Substitutions in an antibody Fv against the UPF0342 protein GCM10011391_23900

The starting design was an antibody Fv modelled on a mostly helical surface of the UPF0342 protein GCM10011391_23900 from Bacilli, with both its heavy chain (HC) and light chain (LC) at the interface. All structures and effects described here are a structural model's predictions, plausible but never checked by experiment.

Target sequence: MANLYDIAYSLEKAIRESNEYGALKTAHEAIEKDESAKQLFDSFRELQMSLQQKQMQGEQLSEDEANQANQQFQLVQQHPTISKLLVAEQHMSTVLSDVNKIIAQPLEELYTAADDNSVN

Starting design: VH: QVQLVQSGAEVKKPGSSVKVSCKASGGIFSDLNISWVRQAPGQGLEWMGGIIVIDGTTNYAQKFQGRVTITADESTSTAYMELSSLRSEDTAVYYCARLFYLFQVKGFFDVWGQGTMVTVSS VL: QSVLTQPPSVSGAPGQRVTISCTGGNSYLGFDGTIHWYQQLPGAAPKLLIYGGSVRLSGVPDRFSGSQSGTSASLAITGLQADDEADYYCQSGDGSGRTQFFGGGTQLTVL

This is the structural model for those sequences.
Amino acid sequence: MANLYDIAYSLEKAIRESNEYGALKTAHEAIEKDESAKQLFDSFRELQMSLQQKQMQGEQLSEDEANQANQQFQLVQQHPTISKLLVAEQHMSTVLSDVNKIIAQPLEELYTAADDNSVN
Amino acid sequence: QVQLVQSGAEVKKPGSSVKVSCKASGGIFSDLNISWVRQAPGQGLEWMGGIIVIDGTTNYAQKFQGRVTITADESTSTAYMELSSLRSEDTAVYYCARLFYLFQVKGFFDVWGQGTMVTVSS
Amino acid sequence: QSVLTQPPSVSGAPGQRVTISCTGGNSYLGFDGTIHWYQQLPGAAPKLLIYGGSVRLSGVPDRFSGSQSGTSASLAITGLQADDEADYYCQSGDGSGRTQFFGGGTQLTVL
């Protein structure tokens, strides 16, 4: 009998051993070696999390927050070390999205099949 | 700042192929994520696919899978989109655009090329 | 069909406020829920206006604003001007950068 949580921990181990996770970890280490890059990235990440939280709550961004986001966006996109981290994050996000689609497949099939049967 | 400049307009016959170039400047080319977006006359924007230059990872819209090939040449800082088996409905303006991806707010296109008109006619 | 639904057209008089909606589909289909907005003037390439639902890009007039709640987003333009007459697109993706998609576009006419 397969234990669902044992299988989930096997997946966690596979993610930790993946090339995508390794690249992300290496990119984080590169930022940690550069104090100015770390300060910029931490500030940028904190702002992006605040924006995401406001979006989920239906709140509007203040003018000062928008100006700060635009300034940090310009600085981050020009920073070679941070840019490499952003690419590594995208690759890791792709892996997580693919895994999530696989895990969610039974639920998607249930809801999609129900919709098809109920339409004329 | 990153700038994208595309190759000139092309006139093609049905059944042939077209290869459009997109030269990048003002940034680190290997860090770019370049997409191709087309727009038929009087129609909306349609994402075709993209490439993550640093490792060559490509993704294509299902509609174009098998007909589109996206490549990048780091030595010339140029991305390419090749569309094969052309039909009259492939007549469109083809744009390259940089996808800027952030884990929290996901991807958006902050820099666009000027567009390349491809006309498919007999 | 587009995963993102926009009205095909909206109109307003100079000085008025208009709103363009963008509604996403079922998140089980890979929609990431984050909406970005573009302006396309006649004969021009699209131009990013707003990313992350509400962050206005530098150089975009403050009479353009974006808001988003869940899978519903809105672009508002106040103090409408003749040169705002353009097509407007929302865009999102599947959350991984693997797939991107645009709304069908909204033609704004200034009367």
């Amino acid at each position: 009998m397969a234990n669902l949580y044992d299988i989930a921990y096997s997946l966690e181990k596979a993610i930790r051993e993946s090339n995508e996770y390794g690249a992300l970890k290496t990119a984080h280490e590169a930022i940690e070696k550069d104090e100015s890059a770390k300060q910029l990235f931490d500030s940028f990440r904190e702002l992006q999390m605040s924006l995401q939280q406001k979006q989920m709550q239906g709140e509007q961004l203040s003018e000062d927050e928008a100006n700060q986001a635009n300034q940090q966006f310009q600085l981050v996109q020009q920073h070679p070390t941070i840019s490499k981290l952003l690419v590594a994050e995208q690759h890791m996000s792709t892996v997580l999205s693919d895994v999530n689609k696989i895990i969610a497949q039974p639920l998607e099939e249930l809801y999609t099949a129900a919709d098809d049967n109920s339409v004329n | 700042q990153v700038q994208l400049v595309q190759s000139g307009a092309e006139v093609k016959k049905p059944g042939s192929s077209v290869k459009v170039s997109c030269k990048a400047s003002g940034g680190i080319f290997s860090d770019l994520n370049i997409s191709w977006v087309r727009q038929a006359p009087g129609q909306g924007l349609e994402w075709m696919g993209g490439i993550i230059v640093i490792d060559g990872t490509t993704n294509y819209a299902q509609k174009f899978q098998g007909r589109v090939t996206i490549t990048a040449d780091e030595s010339t800082s140029t991305a390419y989109m090749e569309l094969s088996s052309l039909r009259s409905e492939d007549t469109a303006v083809y744009y390259c655009a940089r996808l800027f991806y952030l884990f929290q707010v996901k991807g958006f296109f902050d820099v666009w090329g000027q567009g390349t008109m491809v006309t498919v006619s007999s | 069909q587009s995963v993102l639904t926009q009205p095909p057209s909206v109109s307003g008089a100079p000085g008025q406020r208009v709103t363009i909606s963008c509604t996403g589909g079922n998140s089980y289909l890979g929609f990431d829920g984050t909406i970005h907005w573009y302006q396309q003037l006649p004969g021009a390439a699209p131009k990013l206006l707003i990313y992350g639902g509400s962050v206005r890009l530098s150089g975009v007039p403050d009479r353009f604003s974006g808001s988003q709640s869940g899978t519903s987003a809105s672009l508002a333009i106040t103090g409408l001007q003749a040169d705002d007459e353009a097509d407007y697109y929302c865009q999102s993706g599947d959350g991984s950068g693997r797939t991107q998609f645009f709304g069908g576009g909204t033609q704004l006419t200034v009367l």

Numbering runs sequentially along each chain, and residues without an HC or LC label belong to the target. HC CDR3 lay in the middle of the site, reaching Phe44, Gln48, Phe73, Gln77, Leu86 and the stretch from Glu89 to Ser93. The other HC loops covered Ser83, Gln90 and His91. The LC held Gln55 and Asn70 on one side and formed salt bridges with Asp98 and Lys101 on the other. Each step was compared with the working design, meaning the best one up to that point.

The first step was HC F103R, replacing a phenylalanine that rested against Glu89 and Ser93. Predicted binding was stronger, and this became the working design. The arginine only grazed Glu89, while LC Ser96 gained a backbone hydrogen bond to Ser97. A bulky ring may have been a poor match for this polar patch, though the arginine's own contacts explained little.

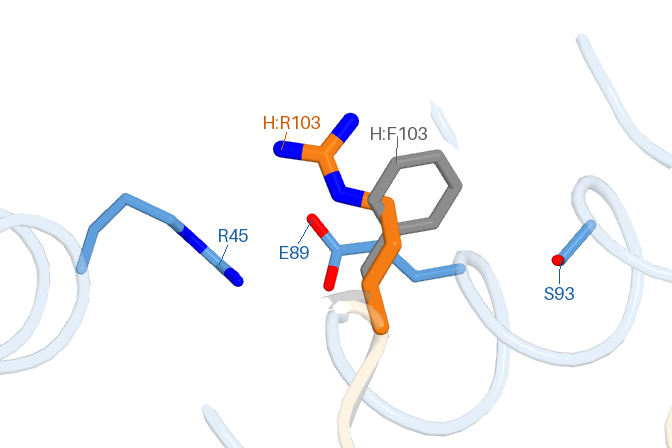
HC F103R near Arg45, Glu89 and Ser93, with the old side chain in gray, the new one in orange and target residues in blue. In every panel, a dashed line is a polar contact in that particular model; the discussion ignores those that don't recur across predictions.

Next came HC D110I + LC G52M. The aspartate had leaned on Phe73, and the glycine just reached Gln55. The pair was predicted to impair binding and was dropped. The isoleucine left Phe73, and the methionine met Leu51 as LC Val55 lost its contact there. The methionine may merely have displaced a neighbor, but either substitution could have been responsible.

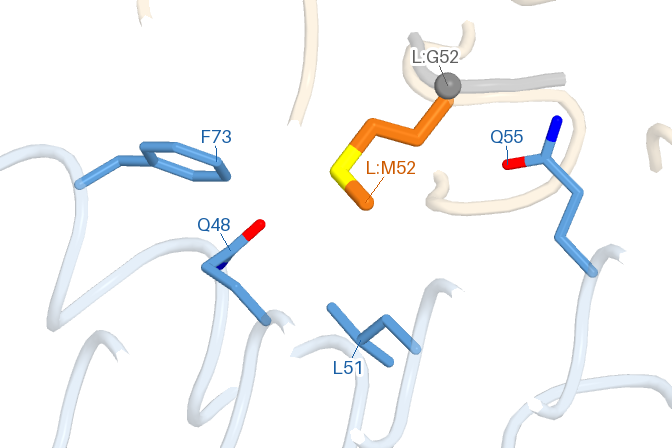
LC G52M with Gln48, Leu51, Gln55 and Phe73.

HC Q104Y put a ring in place of a glutamine lying against Gln48. Predicted binding held level, so the glutamine stayed. The tyrosine spread across Gln48, Met49 and Gln52, showing that there was room for it, yet the wider contact brought no clear benefit.

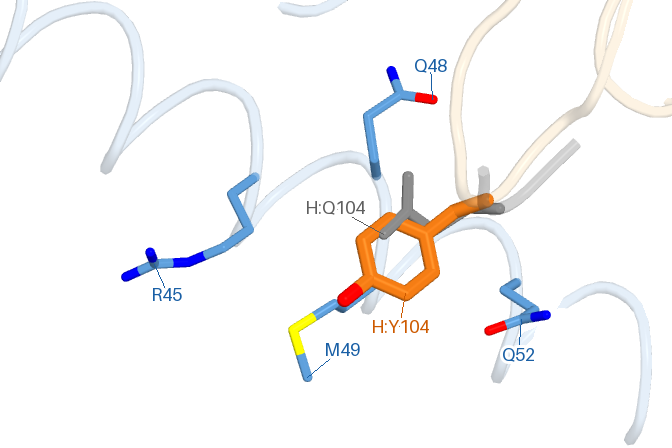
HC Q104Y with Arg45, Gln48, Met49 and Gln52.

HC T57S trimmed a threonine that now only brushed His91. This made no real difference to predicted binding and was not kept. Serine touched His91 just as lightly, so the methyl group probably contributed little.

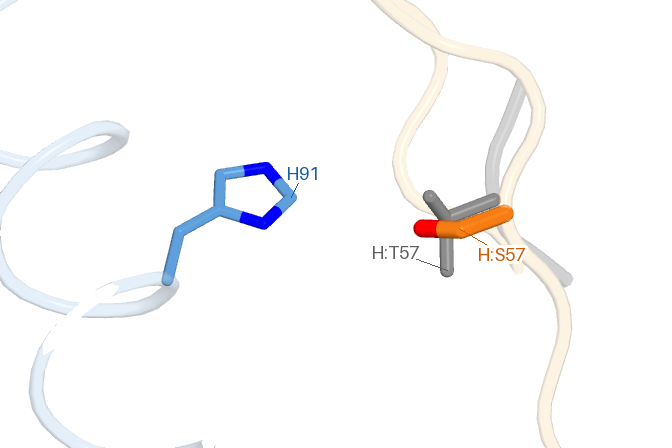
HC T57S beside His91.

With HC R98H, the residue replaced was an arginine hydrogen-bonded to Gln77. Predicted binding was about the same, and the arginine remained. The shorter histidine hardly reached Gln77, but hydrogen bonds appeared from HC Asp31 to Ser83 and from LC Tyr51 to Asn70, perhaps offsetting the loss.

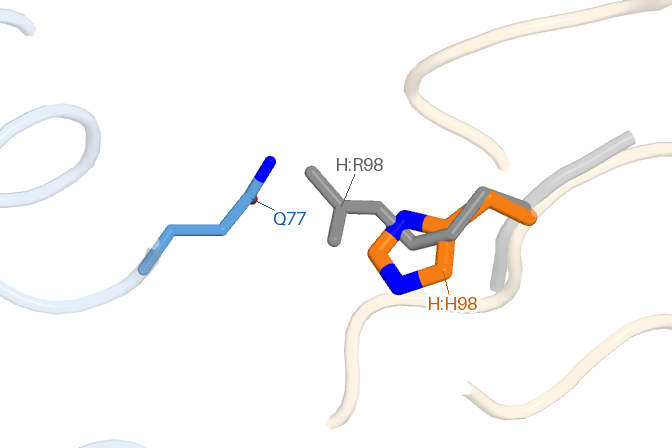
HC R98H beside Gln77.

LC G97I added a side chain where glycine had made glancing contact with Gln90. The model predicted no meaningful change in binding, and the substitution was set aside. Isoleucine settled against Gln90, while the HC contacts shifted and HC Asp55 lost its hydrogen bond to His91. Gains and losses seemed to cancel.

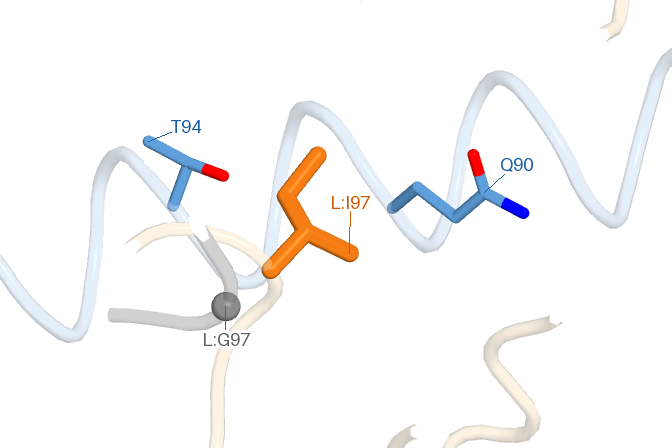
LC G97I with Gln90 and Thr94.

The following step was HC Y101D + HC D110E. The tyrosine had lain on Gln90 and hydrogen-bonded to Ser93, and the aspartate had touched Phe73. Predicted binding was far weaker, and both were discarded. The model could not place the antibody reliably, leaving no contacts to interpret. Trading a ring for a carboxylate near Glu89 could have been costly, but so could lengthening the side chain beside Phe73.

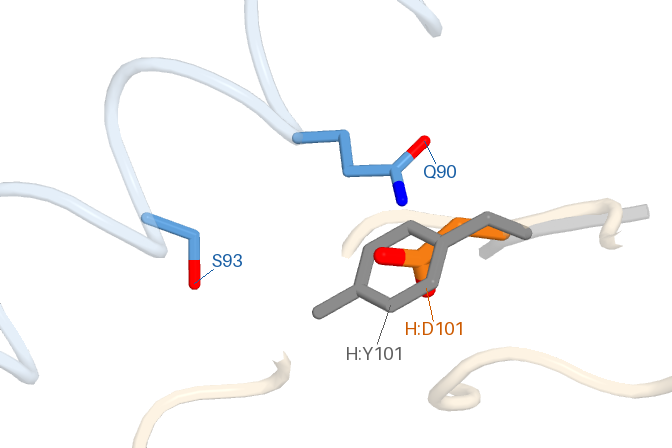
HC Y101D with Gln90 and Ser93.

LC Y51K changed a framework tyrosine in light contact with Gln48, Ala69 and Asn70. It was predicted to impair binding, so the tyrosine was retained. Lysine hydrogen-bonded to Asn70 and lay against Phe73, but HC Asp110 lost Phe73 and two hydrogen bonds elsewhere disappeared. The ring may have supported the surrounding loops in a way that a flexible, charged chain could not.

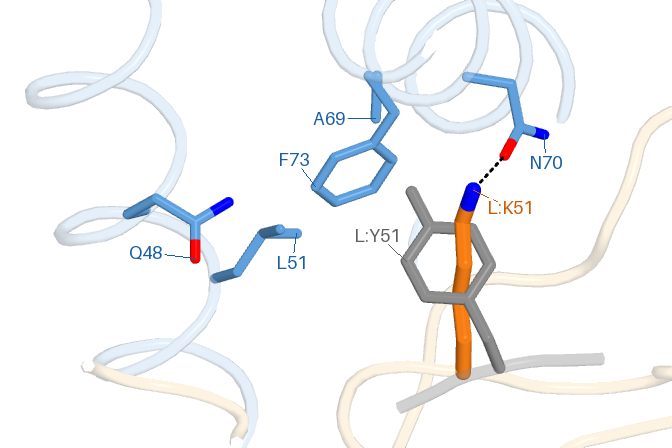
LC Y51K with Gln48, Leu51, Ala69, Asn70 and Phe73.

At the edge of the site, LC L29H replaced a leucine resting on Glu108. Predicted binding barely moved, and the working design stood. Histidine touched Lys101 and hydrogen-bonded to Glu108, but such a peripheral bond probably gains little over bonding to water.

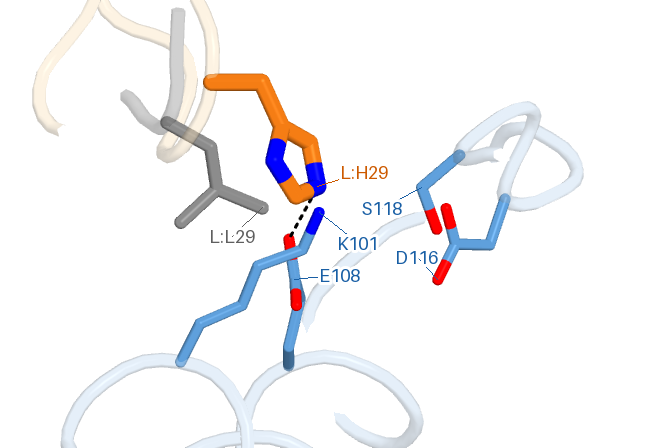
LC L29H with Lys101, Glu108, Asp116 and Ser118.

HC D31N + HC Q104Y combined the earlier tyrosine substitution, at the glutamine touching Gln48, with a change to the aspartate on Ser83. The pair was predicted to improve binding, and both were carried forward. The asparagine hydrogen-bonded to Ser83 and the Pro80 backbone and also reached Lys84, while the tyrosine again covered Gln48, Met49 and Gln52. An amide can donate a hydrogen bond to a backbone carbonyl, which a carboxylate cannot. Since the tyrosine alone had been neutral, the asparagine probably mattered, by itself or in combination.

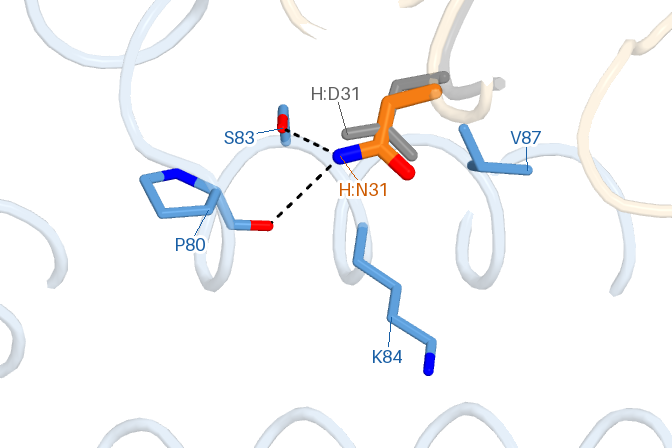
HC D31N with Pro80, Ser83, Lys84 and Val87.

LC Y51F removed the hydroxyl from the tyrosine skimming Ala69, Asn70 and Phe73. Binding was predicted to be essentially unchanged, and it was not adopted. Phenylalanine sat against Phe73. Taken with the lysine result, this suggested that the ring counted for more than the hydroxyl.

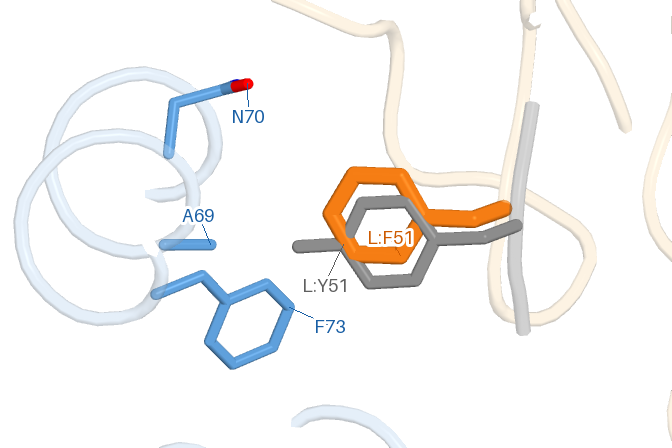
LC Y51F with Ala69, Asn70 and Phe73.

HC N33H altered an asparagine hydrogen-bonded to Gln90. Predicted binding was similar, so the asparagine stayed. Histidine made the same bond, apparently serving as an equivalent polar partner.

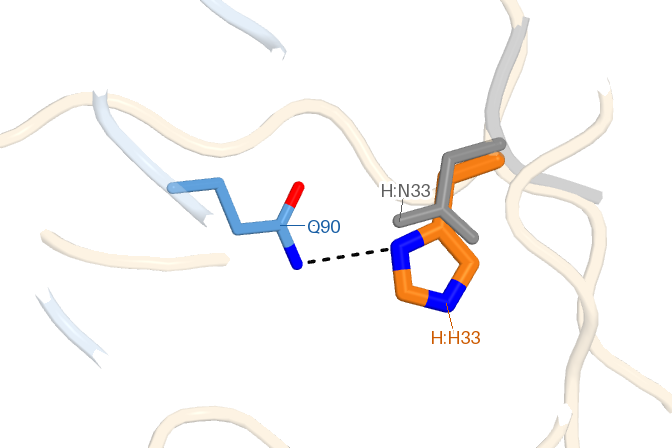
HC N33H beside Gln90.

HC L102N placed an amide where leucine had nestled against Phe44 and Leu86. Predicted binding became stronger, and the substitution joined the working design. Asparagine kept the Phe44 contact and hydrogen-bonded to Gln48, while HC Phe100 gained contacts with Phe44 and Val76. The smaller residue likely let that ring cover the hydrophobic patch while itself satisfying the polar rim.

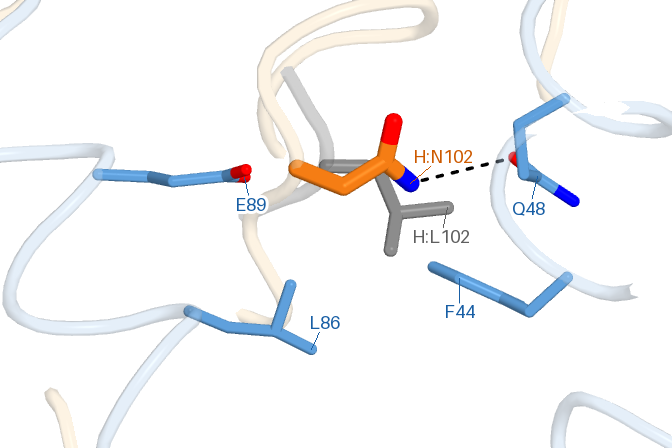
HC L102N with Phe44, Gln48, Leu86 and Glu89.

Then came HC N102L + HC Y104L + LC G33P. The asparagine had held Phe44 and Gln48, the tyrosine had spanned Arg45, Gln48, Met49 and Gln52, and the glycine backbone had hydrogen-bonded to Gln55. Together they were predicted to impair binding severely, and none was kept. HC Leu102 touched Phe44, Phe73 and Leu86, and HC Phe100 lost Phe44 and Val76. HC Leu104 no longer reached Arg45, and the proline, which has no backbone NH, made no stable contact. Undoing the previous gain probably contributed, though the three effects could not be separated.

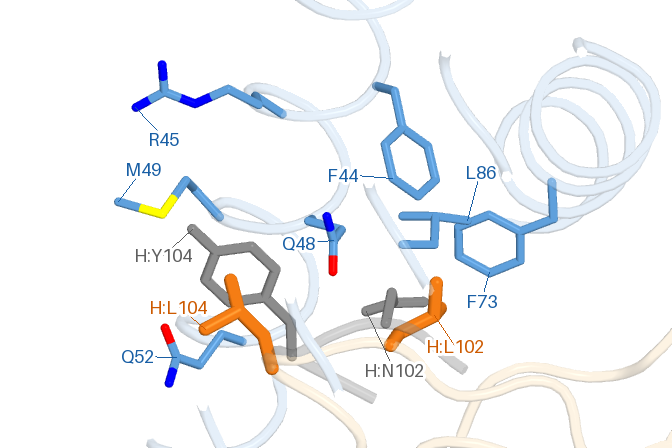
HC Y104L + HC N102L with Phe44, Arg45, Gln48, Met49, Gln52, Phe73 and Leu86.

HC Y101D + HC V105I changed the tyrosine on Gln90 and Ser93 along with a valine that skimmed Gln48 and Leu51. Predicted binding was weaker, and the pair was rejected. The aspartate hydrogen-bonded to Gln90, but HC Asn33 lost its own bond there. The isoleucine reached Phe44 and Gln48 as HC Asn102 lost Phe44. Both pairs containing HC Y101D had now fared worse, which cast suspicion on it without isolating it.

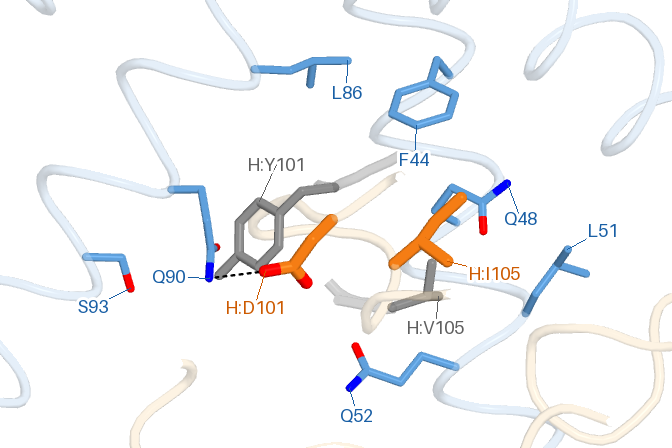
HC Y101D + HC V105I with Phe44, Gln48, Leu51, Gln52, Leu86, Gln90 and Ser93.

LC D32G removed an aspartate that had no lasting contact with the target. The predicted effect on binding was negligible, and the working design was unchanged. Glycine came just within reach of Gln55, whose hydrogen bond to LC Thr34 gave way to one with the LC Gly70 backbone, seemingly an even trade.

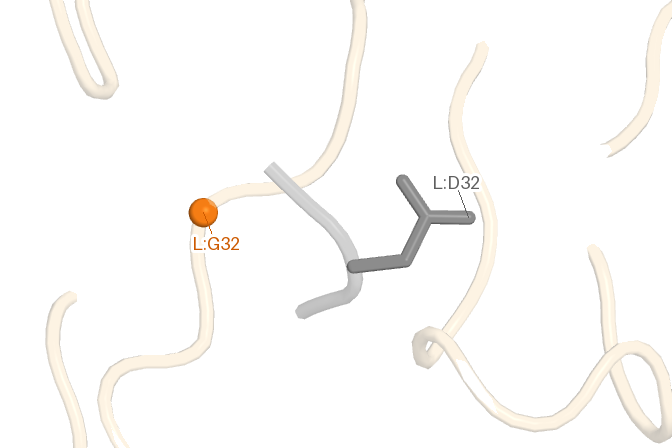
LC D32G, with the old binder laid onto the new pose and no target residue close enough to draw.

HC N33Q + HC R103V + LC D32G changed the asparagine bonded to Gln90, the arginine now resting on Glu89, and the same non-contacting aspartate. This combination was predicted to improve binding, and all three were kept. Glutamine preserved the Gln90 bond, valine touched Glu89, and glycine stayed clear of the target. HC Ile52 and HC Ile54 gained contact with Val87, although HC Asn31 and HC Tyr101 lost their hydrogen bonds. Closer hydrophobic packing may have outweighed those losses. The glycine had been neutral alone, but no single substitution could be credited.

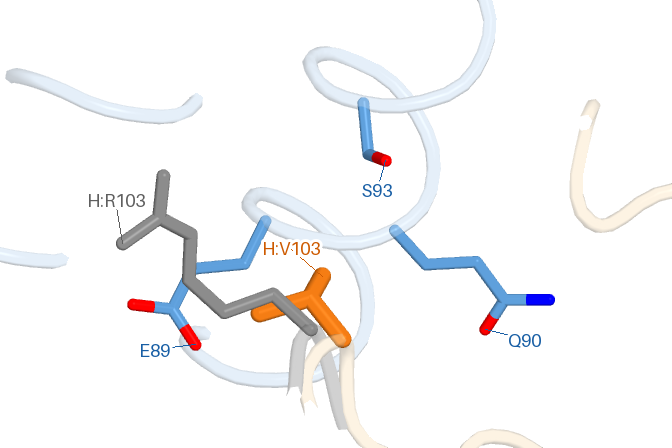
HC R103V with Glu89, Gln90 and Ser93.

That was the best design overall, with a confidently modelled interface and predicted binding far stronger than at the start. It carried HC D31N + N33Q + L102N + F103V + Q104Y, together with LC D32G.

Final design: VH: QVQLVQSGAEVKKPGSSVKVSCKASGGIFSNLQISWVRQAPGQGLEWMGGIIVIDGTTNYAQKFQGRVTITADESTSTAYMELSSLRSEDTAVYYCARLFYNVYVKGFFDVWGQGTMVTVSS VL: QSVLTQPPSVSGAPGQRVTISCTGGNSYLGFGGTIHWYQQLPGAAPKLLIYGGSVRLSGVPDRFSGSQSGTSASLAITGLQADDEADYYCQSGDGSGRTQFFGGGTQLTVL

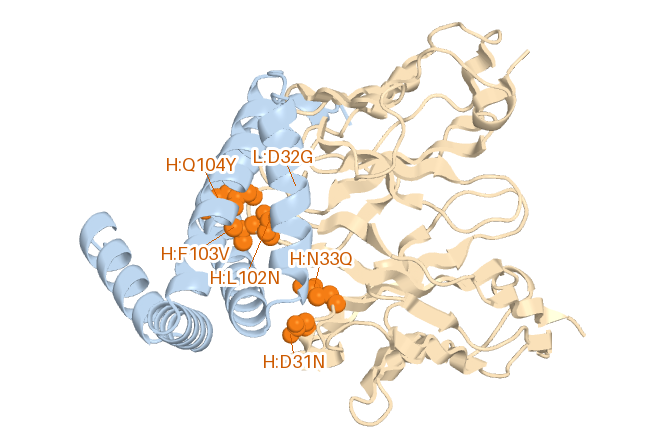
The whole final complex, with the target in pale blue, the binder in pale orange and the side chains that differ from the start as orange spheres.

For this target, the predictions favor an interface centered on HC CDR3. HC Phe100, which was never varied, covered Phe44, Phe73, Val76 and Leu86, and beside it a small amide at HC 102, bonded to Gln48, did better than leucine. Tyrosine at HC 101 lay on Gln90, and tyrosine at HC 104 fitted from Arg45 to Gln52, though it was no gain alone. HC 103 did better with arginine than phenylalanine, and valine there appeared in the best design, so a positive charge facing Glu89 seems unnecessary.

Around that center, the predictions favor a neutral amide at HC 31 near Ser83, a hydrogen-bonding side chain at HC 33 for Gln90, and an aromatic ring at LC 51. The best design also had hydrophobic HC CDR2 residues on Val87 and retained LC hydrogen bonds to Gln55, Asn70 and Thr94, plus the LC Arg98 salt bridge to Asp98. The predictions argue against lysine at LC 51 and, less certainly because these came only in combinations, against aspartate at HC 101, replacing HC Asp110, methionine at LC 52 and proline at LC 33. Extra contacts often brought no predicted gain, especially at the edge of the site or when a neighbor lost its own.